# Substitutions in a minibinder against a Uma2 family endonuclease

The target is a Uma2 family endonuclease from Rubrobacteraceae, possibly a single domain of it.

Target sequence: METVKSPAEQKVILHNASWETYERLMDERGDRRVPRFTYDRGELEIMSPSTERESIACFLELLVALVAGETDVNAYGVGSTTFKREDLERGFEPDACFYVQNEERIRGKPRIELGIDPPPDLVIEVDITSPSLSKFSVCARIGVPEIWRHDGERASVFVLREGGYAEVAMSEVLPSLSGPVLSRFVEESRSLGSAAWIREVRGWARSNAGASG

Starting binder: MEINIAGVTITVTKNEKGDKVISAVYTDEDGDKTEMPPFVVPKNMDFTRQWFIKLANGKYLEIELELKDGKYSVKAYEEDELIEEKEEDENEEQ

This is the structural model for those sequences.
């Protein structure tokens, strides 16, 4: 029997990195989806996600799409798109994100540019290990209204208030969803086959259309 | 250069461009080795490198290597509790 020991994810923080360095490293990455960057006033985090992180984010994306679809809500996902503001010396790439109330403004755009376009209405973050650089701080300065954070076991919903994020019981972006419901469906994704999982989510969404969850 | 902490051997070398190449190998109590992929840091950059290793007991060992102002600082944590730390000058030869 062999004990499996492996990194959960890989992170490097470059200190005192210029905005030019941040942009150069993004250009060198090109069209690849990894590594992912978070930049906050000279601190540049470079992260390569684990399979577990990617899987949780993937199922949360599917959950958003299925619930929105069953409740006649338009949700436009743009994945790990780079959101950056040079004037704020901040940038990030979410694990997943959506435009919901701003969906129509973004639908079909080939590029999103903060300063012209709004930030995503919902950011999904998966933090299985302790983060070195807080994406919550970056998102707050950029003005992301809602974050879902999954820590590998449980999900919580956060809404931007004056001065930062506050945990809330129910999503404001998708009002039928709560931390416990998000946690349930992620947990079920680990045991159900995908066809069964999709059926469960859709069934739940139909039963809860117009009702608080 | 080589730093040993909490069963992890950290190796810092340089490539042809002068960038730092950072790698690590974890050796458990049975002598079994787990190699972590190397990472390249641009020359003349201060940095912090973190490794998270899932141990056989299900807990995490975190190794944090920081280079700042010519000095390496290495810390090892188990479940957010500091269990070991070391410092090395960047250009010190053994």
């Amino acid at each position: 029997m062999e004990t499996v020991k492996s990194p959960a994810e890989q992170k490097v923080i470059l200190h005192n990195a210029s905005w030019e360095t941040y942009e150069r490293l993004m250009d060198e990455r090109g069209d690849r989806r990894v590594p992912r960057f978070t930049y906050d006033r000279g601190e540049l985090e470079i992260m390569s996600p684990s399979t577990e992180r990617e899987s949780i984010a993937c199922f949360l994306e599917l959950l958003v799409a299925l619930v929105a679809g069953e409740t006649d809500v338009n949700a436009y996902g743009v994945g790990s798109t780079t959101f950056k503001r040079e004037d704020l010396e901040r940038g990030f790439e979410p694990d997943a994100c959506f435009y919901v109330q701003n969906e129509e403004r973004i639908r079909g755009k080939p590029r999103i540019e903060l300063g012209i376009d709004p930030p995503p209405d919902l950011v999904i973050e998966v933090d299985i290990t302790s983060p070195s650089l807080s994406k919550f701080s970056v998102c707050a300065r950029i003005g992301v209204p809602e974050i879902w954070r999954h820590d590998g076991e449980r999900a919580s919903v956060f809404v931007l208030r004056e001065g930062g994020y506050a945990e809330v019981a129910m999503s404001e972006v998708l009002p039928s969803l709560s931390g416990p419901v998000l946690s349930r469906f992620v947990e079920e994704s680990r045991s159900l086959g995908s066809a069964a999982w999709i059926r469960e989510v859709r069934g739940w969404a139909r039963s809860n259309a117009g009702a608080s969850g | 250069m080589e730093i040993n902490i909490a069963g992890v051997t950290i190796t810092v070398t340089k490539n042809e461009k002068g960038d730092k190449v950072i790698s690590a190998v974890y050796t458990d109590e049975d002598g079994d080795k787990t190699e972590m992929p190397p990472f390249v840091v641009p020359k003349n950059m201060d940095f912090t490198r973190q490794w998270f290793i899932k141990l056989a007991n299900g807990k995490y060992l975190e190794i944090e290597l920081e280079l700042k102002d010519g000095k390496y600082s290495v810390k090892a944590y188990e479940e957010d509790e500091l269990i070991e730390e070391k410092e090395e000058d960047e250009n010190e030869e053994q």

All structures and binding outcomes described here were computed, and none was measured.

## Step 1: M45I

Met45, in a binder loop, rested against the target's Leu14. With isoleucine there, the design came out ahead in the prediction and became the running best. Ile45 kept the same partner, so the contacts did not explain the gain, though a stiffer, branched side chain may have steadied the loop.

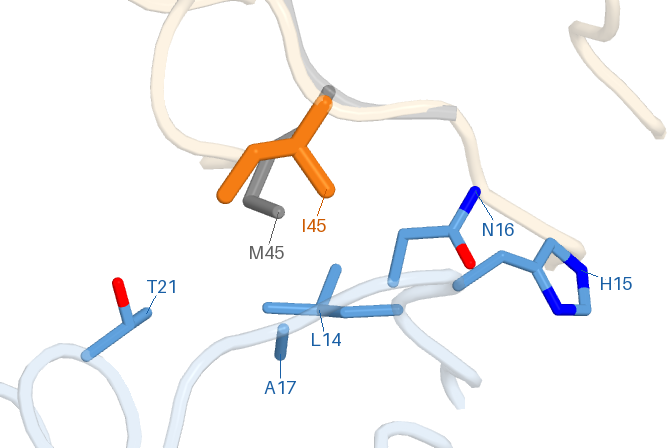
M45I near target Leu14, His15 and Ala17; in the close-ups, old side chains are gray, new ones orange and target residues blue. Each close-up shows one of several predicted models, with close polar atoms joined by dashes; some don't hold up in repeat predictions, and the text doesn't count them.

## Step 2: K33N

Lys33, on the binder's fourth strand, had no lasting contact with the target. Predicted binding was essentially unchanged with asparagine, and the substitution was dropped. Asn33 found no partner either, which probably made its charge unimportant.

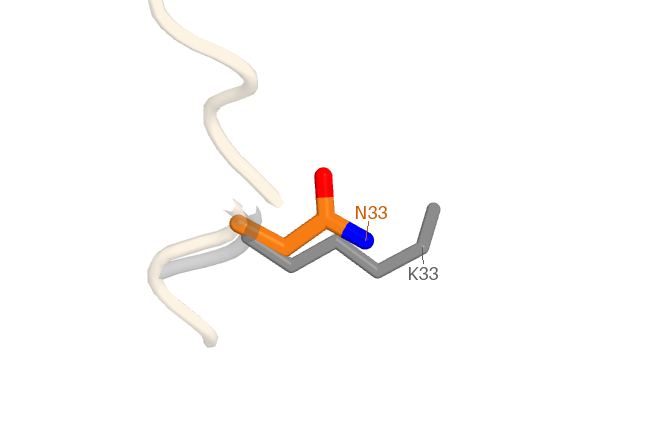
K33N, with no target residue near enough to draw.

## Step 3: I53F

Ile53, on the binder's sixth strand, made no persistent target contact. Phenylalanine improved the modelled interface and was carried forward. The ring reached target Val4, while binder Tyr26 gained contact with target Val4 and Pro7. The longer side chain probably helped gather a hydrophobic cluster around the target's N-terminal segment.

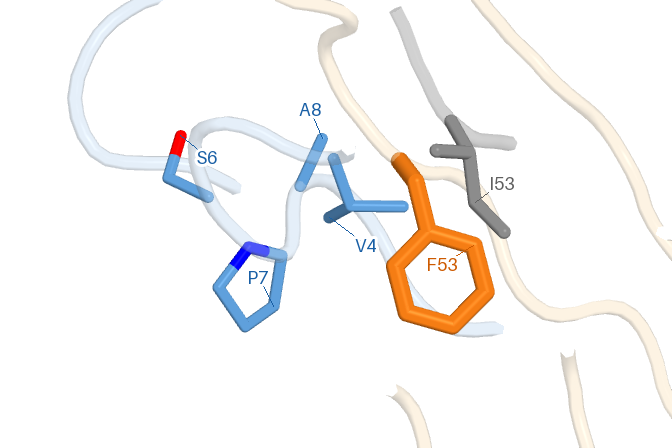
I53F beside target Val4, Ser6, Pro7 and Ala8.

## Step 4: F52R and F53M

Binder Phe52 made backbone hydrogen bonds with target Ala8 and Glu9 and lay against Glu9, Lys11 and Thr129; its neighbor Phe53 touched target Val4. The double substitution fell far behind in the prediction and was discarded.

The binder shifted position. Met53 still reached target Val4, but Arg52 touched only Pro7 and lost the backbone bonds. That suggested position 52 as the main cause, although the two changes were not separated.

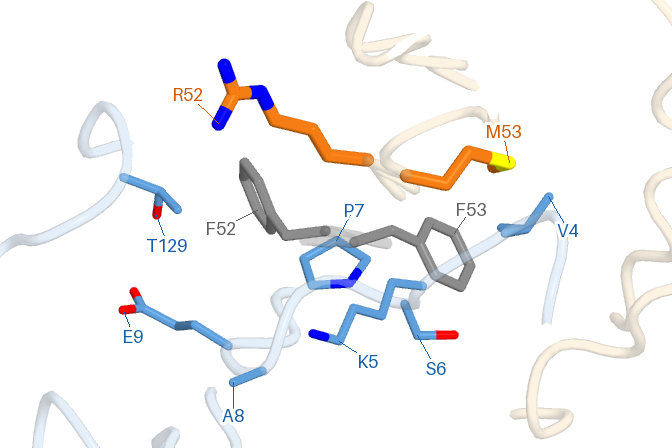
F52R and F53M near target Val4, Pro7, Ala8, Glu9 and Thr129.

## Step 5: M36F and F39L

Met36, on the binder's fourth strand, touched target Pro7 and Gln10, while Phe39, on the fifth, covered target Val12 and Ile46. The modelled interface deteriorated, so neither substitution was kept. Phe36 retained both partners, but Leu39 no longer reached Ile46. Either the shorter reach at 39 or the added bulk at 36 could have been responsible.

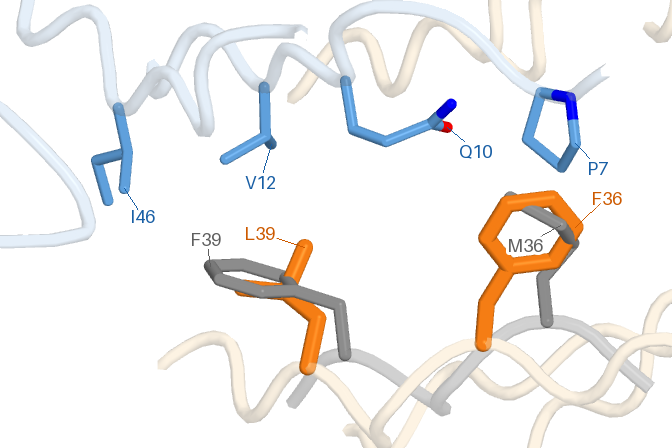
M36F and F39L with target Pro7, Gln10, Val12 and Ile46.

## Step 6: F47L

Phe47, on the binder's sixth strand, leaned on target Leu14. Leucine sharply reduced predicted binding and was rejected. It only grazed target Ile13, Leu14 and His15, and binder Phe39 lost its hold on target Val12 and Ile46. The large ring probably both covered Leu14 and supported nearby packing, which hydrophobicity alone could not do.

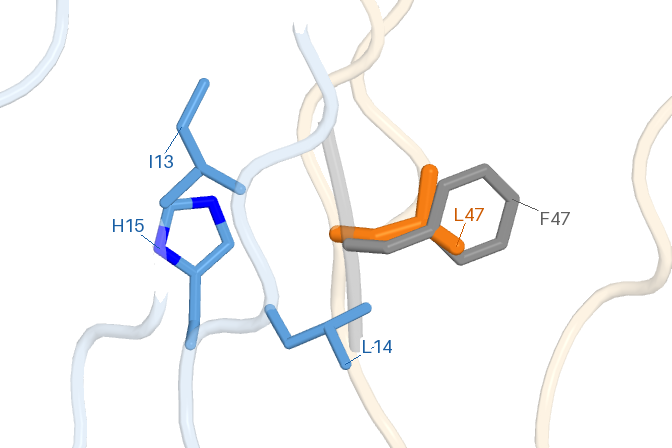
F47L facing target Ile13, Leu14 and His15.

## Step 7: T48L and Q50T

Binder Thr48 and Gln50 paired through their backbones with target Ile13 and Lys11, as neighboring strands do in a β-sheet. Thr48 also touched Ile13 and hydrogen-bonded to target His15. This design came out far behind in the prediction and was set aside.

Both backbone pairings survived, but the binder moved and the His15 bond vanished, since leucine has no hydroxyl. That loss may have mattered, though Thr50 could have contributed too.

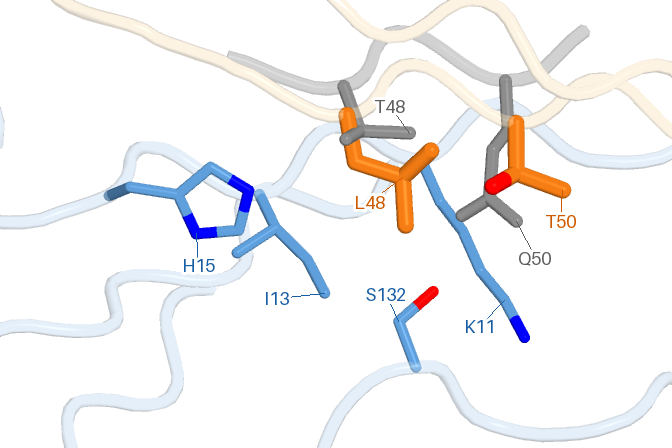
T48L and Q50T alongside target Lys11, Ile13, His15 and Ser132.

## Step 8: M36W

Binder Met36 lay against target Pro7 and Gln10. With tryptophan in its place, the modelled interface deteriorated severely, and methionine stayed. Trp36 touched target Ser6 and Gln10 in a displaced complex, where binder Tyr26 lost target Val4 and Pro7 and binder Phe52 lost its backbone bond to target Ala8. The rigid double ring was probably too bulky for this site.

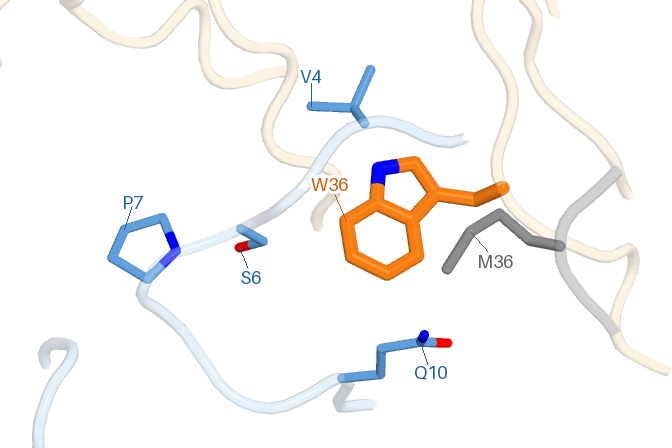
M36W near target Val4, Ser6, Pro7 and Gln10.

## Step 9: D46E and R49H

On the binder's sixth strand, Asp46 touched target His15 and paired with its backbone. Arg49 lay on target Val12 and hydrogen-bonded to the backbone of Lys11. Predicted binding improved, and both substitutions joined the running best.

Glu46 preserved the aspartate's contacts, while His49 stayed on Val12 and hydrogen-bonded to target Gln10 instead. A compact ring able to both pack and hydrogen-bond may have suited this partly polar spot, but neither substitution was tested alone.

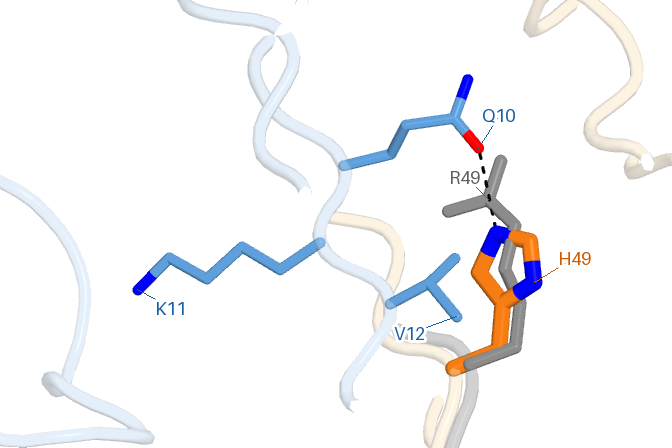
R49H beside target Gln10, Lys11 and Val12.

## Step 10: Y26I and F53Q

Tyr26, on the binder's third strand, touched target Met1 and Val4, and binder Phe53 also met Val4. The pair of substitutions came out behind in the prediction and was dropped. Ile26 had no stable partner, and Gln53 merely brushed target Ala8. New salt bridges from binder Asp28 and Asp32 to target Lys5 apparently could not make up for removing both rings from Val4.

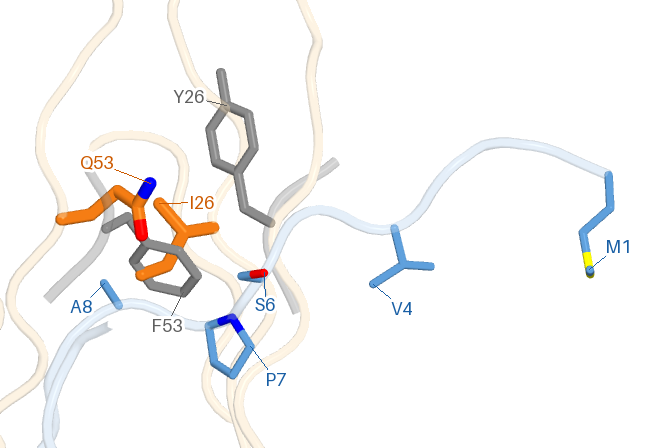
Y26I and F53Q near target Met1, Val4 and Ala8.

## Step 11: I45F and L55K

Binder Ile45 touched target Leu14, His15 and Ala17, while Leu55, late in the sixth strand, rested on target Glu2 and Val4. Predicted binding was reduced, leaving the running best in place.

Phe45 traded His15 for target Thr21. Lys55 held no partner, and binder Tyr26 and Thr34 also lost target Val4. Putting a charge into that hydrophobic cluster was a plausible cause, though the phenylalanine may have shared the blame.

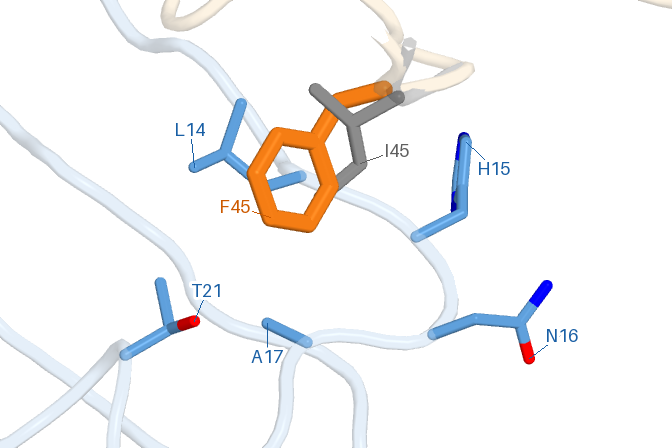
I45F among target Leu14, His15, Ala17 and Thr21.

## Step 12: T48W and W51T

Binder Thr48 bonded to target His15 and the backbone of Ile13, while Trp51, on the same strand, both packed against and hydrogen-bonded to target Gln10. The modelled interface deteriorated greatly, and the pair was discarded.

In the shifted complex, Trp48 kept the Ile13 pairing but lacked the His15 bond, and Thr51 scarcely reached Gln10. This echoed step 7, although again a second substitution clouded the role of Thr48.

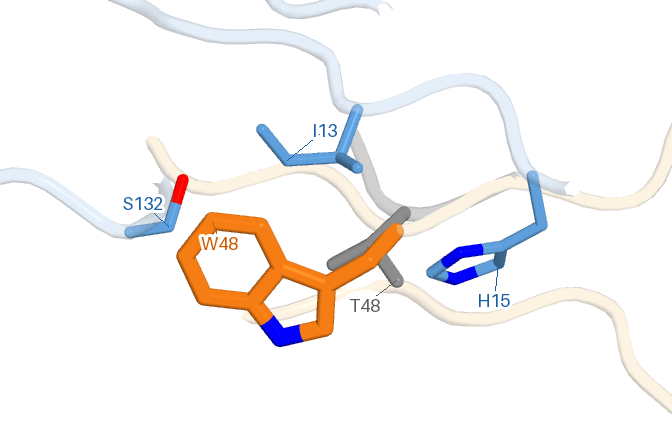
T48W next to target Ile13, His15 and Ser132.

## Step 13: F39Y

Binder Phe39 sat against target Gln10, Val12 and Ile46. Tyrosine came out about level in the prediction and was not adopted. It kept that packing and added hydrogen bonding to target Ser48. A hydroxyl must give up water to bond at an interface, which may have cancelled the benefit.

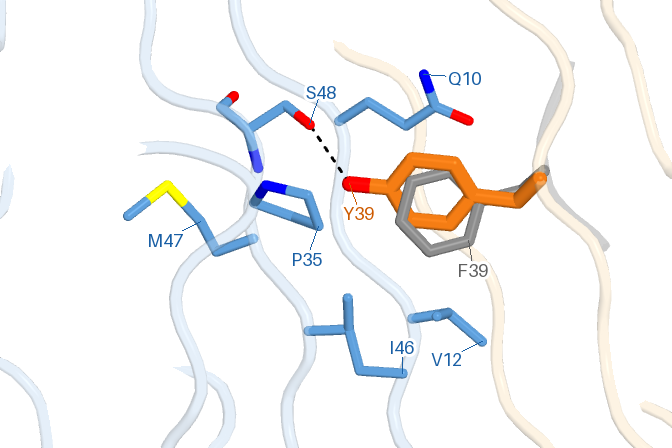
F39Y with target Gln10, Val12, Ile46 and Ser48.

## Step 14: F53Y

Binder Phe53 touched target Val4. Predicted binding hardly moved with tyrosine, so phenylalanine remained. Tyr53 made the same contact, suggesting that the ring did the work and the hydroxyl was simply tolerated.

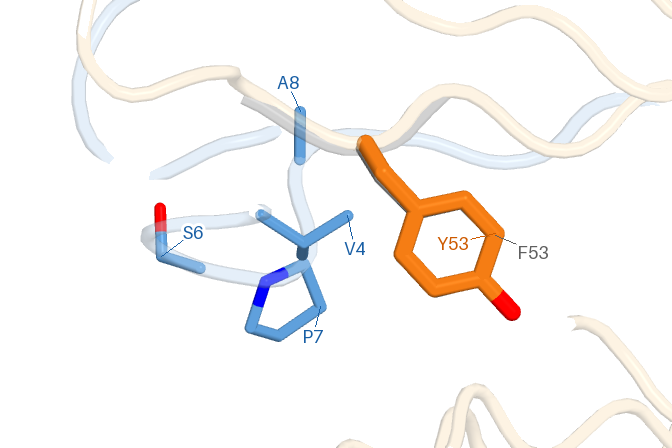
F53Y near target Val4, Ser6, Pro7 and Ala8.

## Step 15: F52M

Besides its backbone pairing, binder Phe52 packed against target Glu9, Lys11 and Thr129. Methionine put the design behind in the prediction and was not kept. The backbone bonds and the Thr129 contact survived, but packing on Glu9 and Lys11 did not. A broad ring probably covered the carbon stretches of those charged side chains better than a thin, flexible chain could.

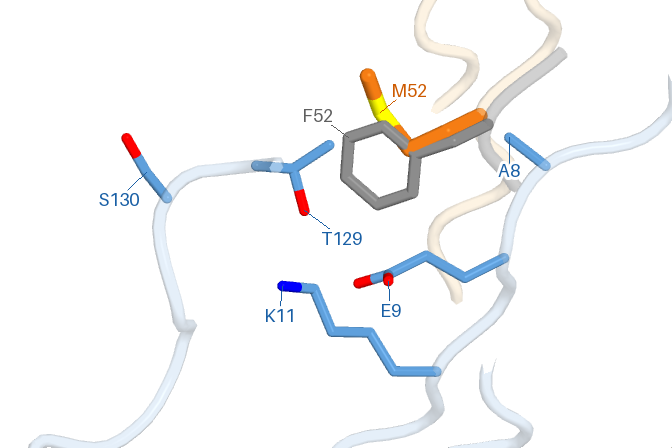
F52M among target Ala8, Glu9, Lys11 and Thr129.

## Step 16: H49N

Binder His49 lay on target Val12 and hydrogen-bonded to Gln10. The modelled interface deteriorated with asparagine, and histidine was retained. Asn49 still touched Val12 but made no bond to Gln10, and binder Trp51 lost its own bond to that residue. Polarity alone seemed insufficient without histidine's reach and shape.

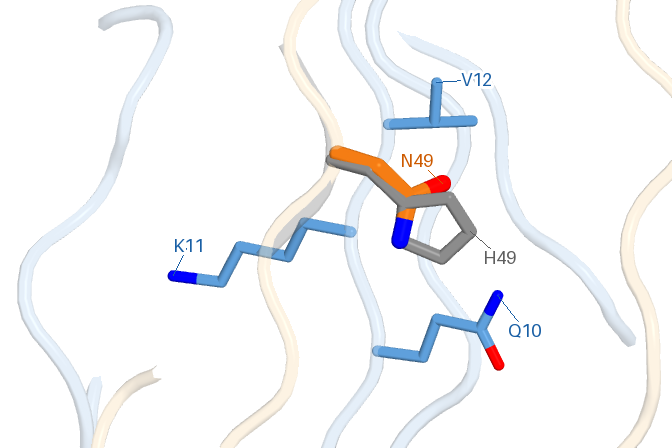
H49N facing target Gln10, Lys11 and Val12.

## Step 17: E35D and M36P

On the binder's fourth strand, Glu35 only skimmed target Pro7, while Met36 packed against it. Predicted binding was reduced, and both substitutions were dropped. Asp35 had no lasting contact, Pro36 just brushed target Gln10, and binder Tyr26 and Thr34 lost target Val4. Proline lacks a backbone NH and may have distorted the strand, though its effect was not isolated.

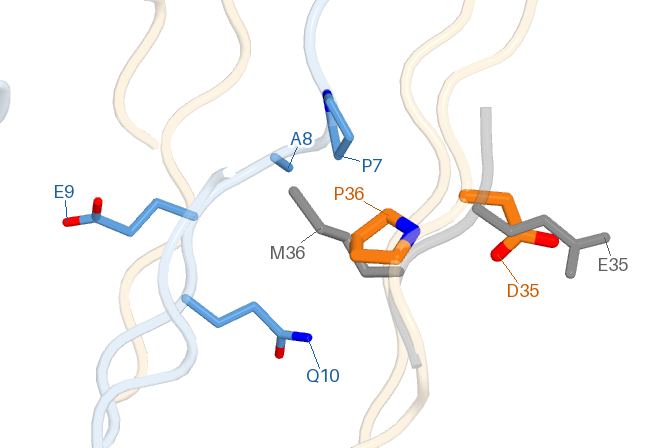
E35D and M36P near target Pro7, Ala8, Glu9 and Gln10.

## Step 18: E78F

Glu78, on the binder's eighth strand, touched target Met1 and hydrogen-bonded to the backbone of Glu2. Phenylalanine left predicted binding much as it was and was not carried forward. It kept the Met1 contact without the hydrogen bond, suggesting that this bond to the target's tip mattered little.

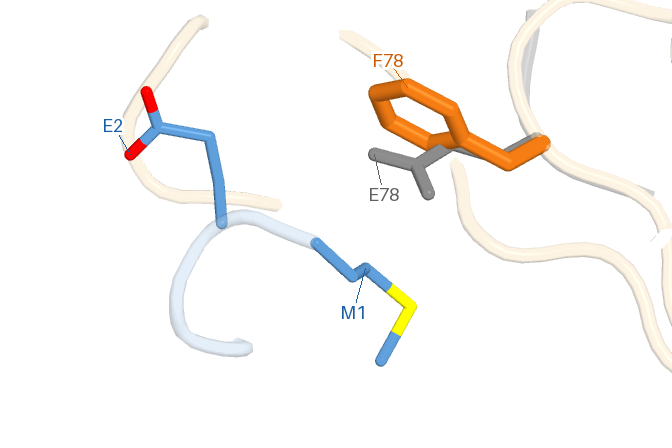
E78F beside target Met1 and Glu2.

## The final design and what the target wants

The best design overall came from step 9 and carried M45I, D46E, R49H and I53F. It came out far ahead of the starting binder in the prediction, with a confidently modelled interface.

Final binder: MEINIAGVTITVTKNEKGDKVISAVYTDEDGDKTEMPPFVVPKNIEFTHQWFFKLANGKYLEIELELKDGKYSVKAYEEDELIEEKEEDENEEQ

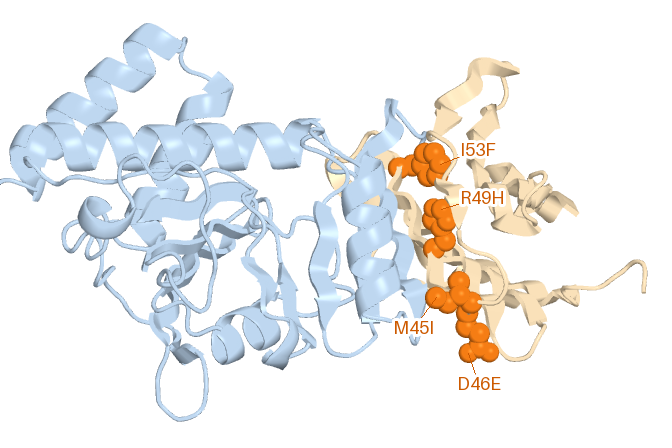
The final complex, with the target pale blue, the binder pale orange and side chains that differ from the start as orange spheres.

The predictions favored a binder whose sixth strand paired, backbone to backbone, with the target's N-terminal stretch, reaching from Thr3 to His15. Along that strand they favored aromatic rings: Phe47 on target Leu14, Phe52 across target Glu9, Lys11 and Thr129, and phenylalanine or tyrosine at 53 on target Val4. Binder His49 suited target Gln10 and Val12, and isoleucine was preferred to methionine at binder position 45.

Evidence from paired substitutions was less certain. It supported keeping binder Thr48 for its bond to target His15, Trp51 against target Gln10, Tyr26 and Leu55 around target Val4, and a ring at 39 spanning target Val12 and Ile46.

The changes to avoid, by these predictions, were removing the rings at binder positions 47, 49 and 52, crowding position 36 with tryptophan, and probably placing proline at 36 or polar side chains in the cluster around target Val4. An added hydrogen bond or salt bridge was no guarantee of better predicted binding.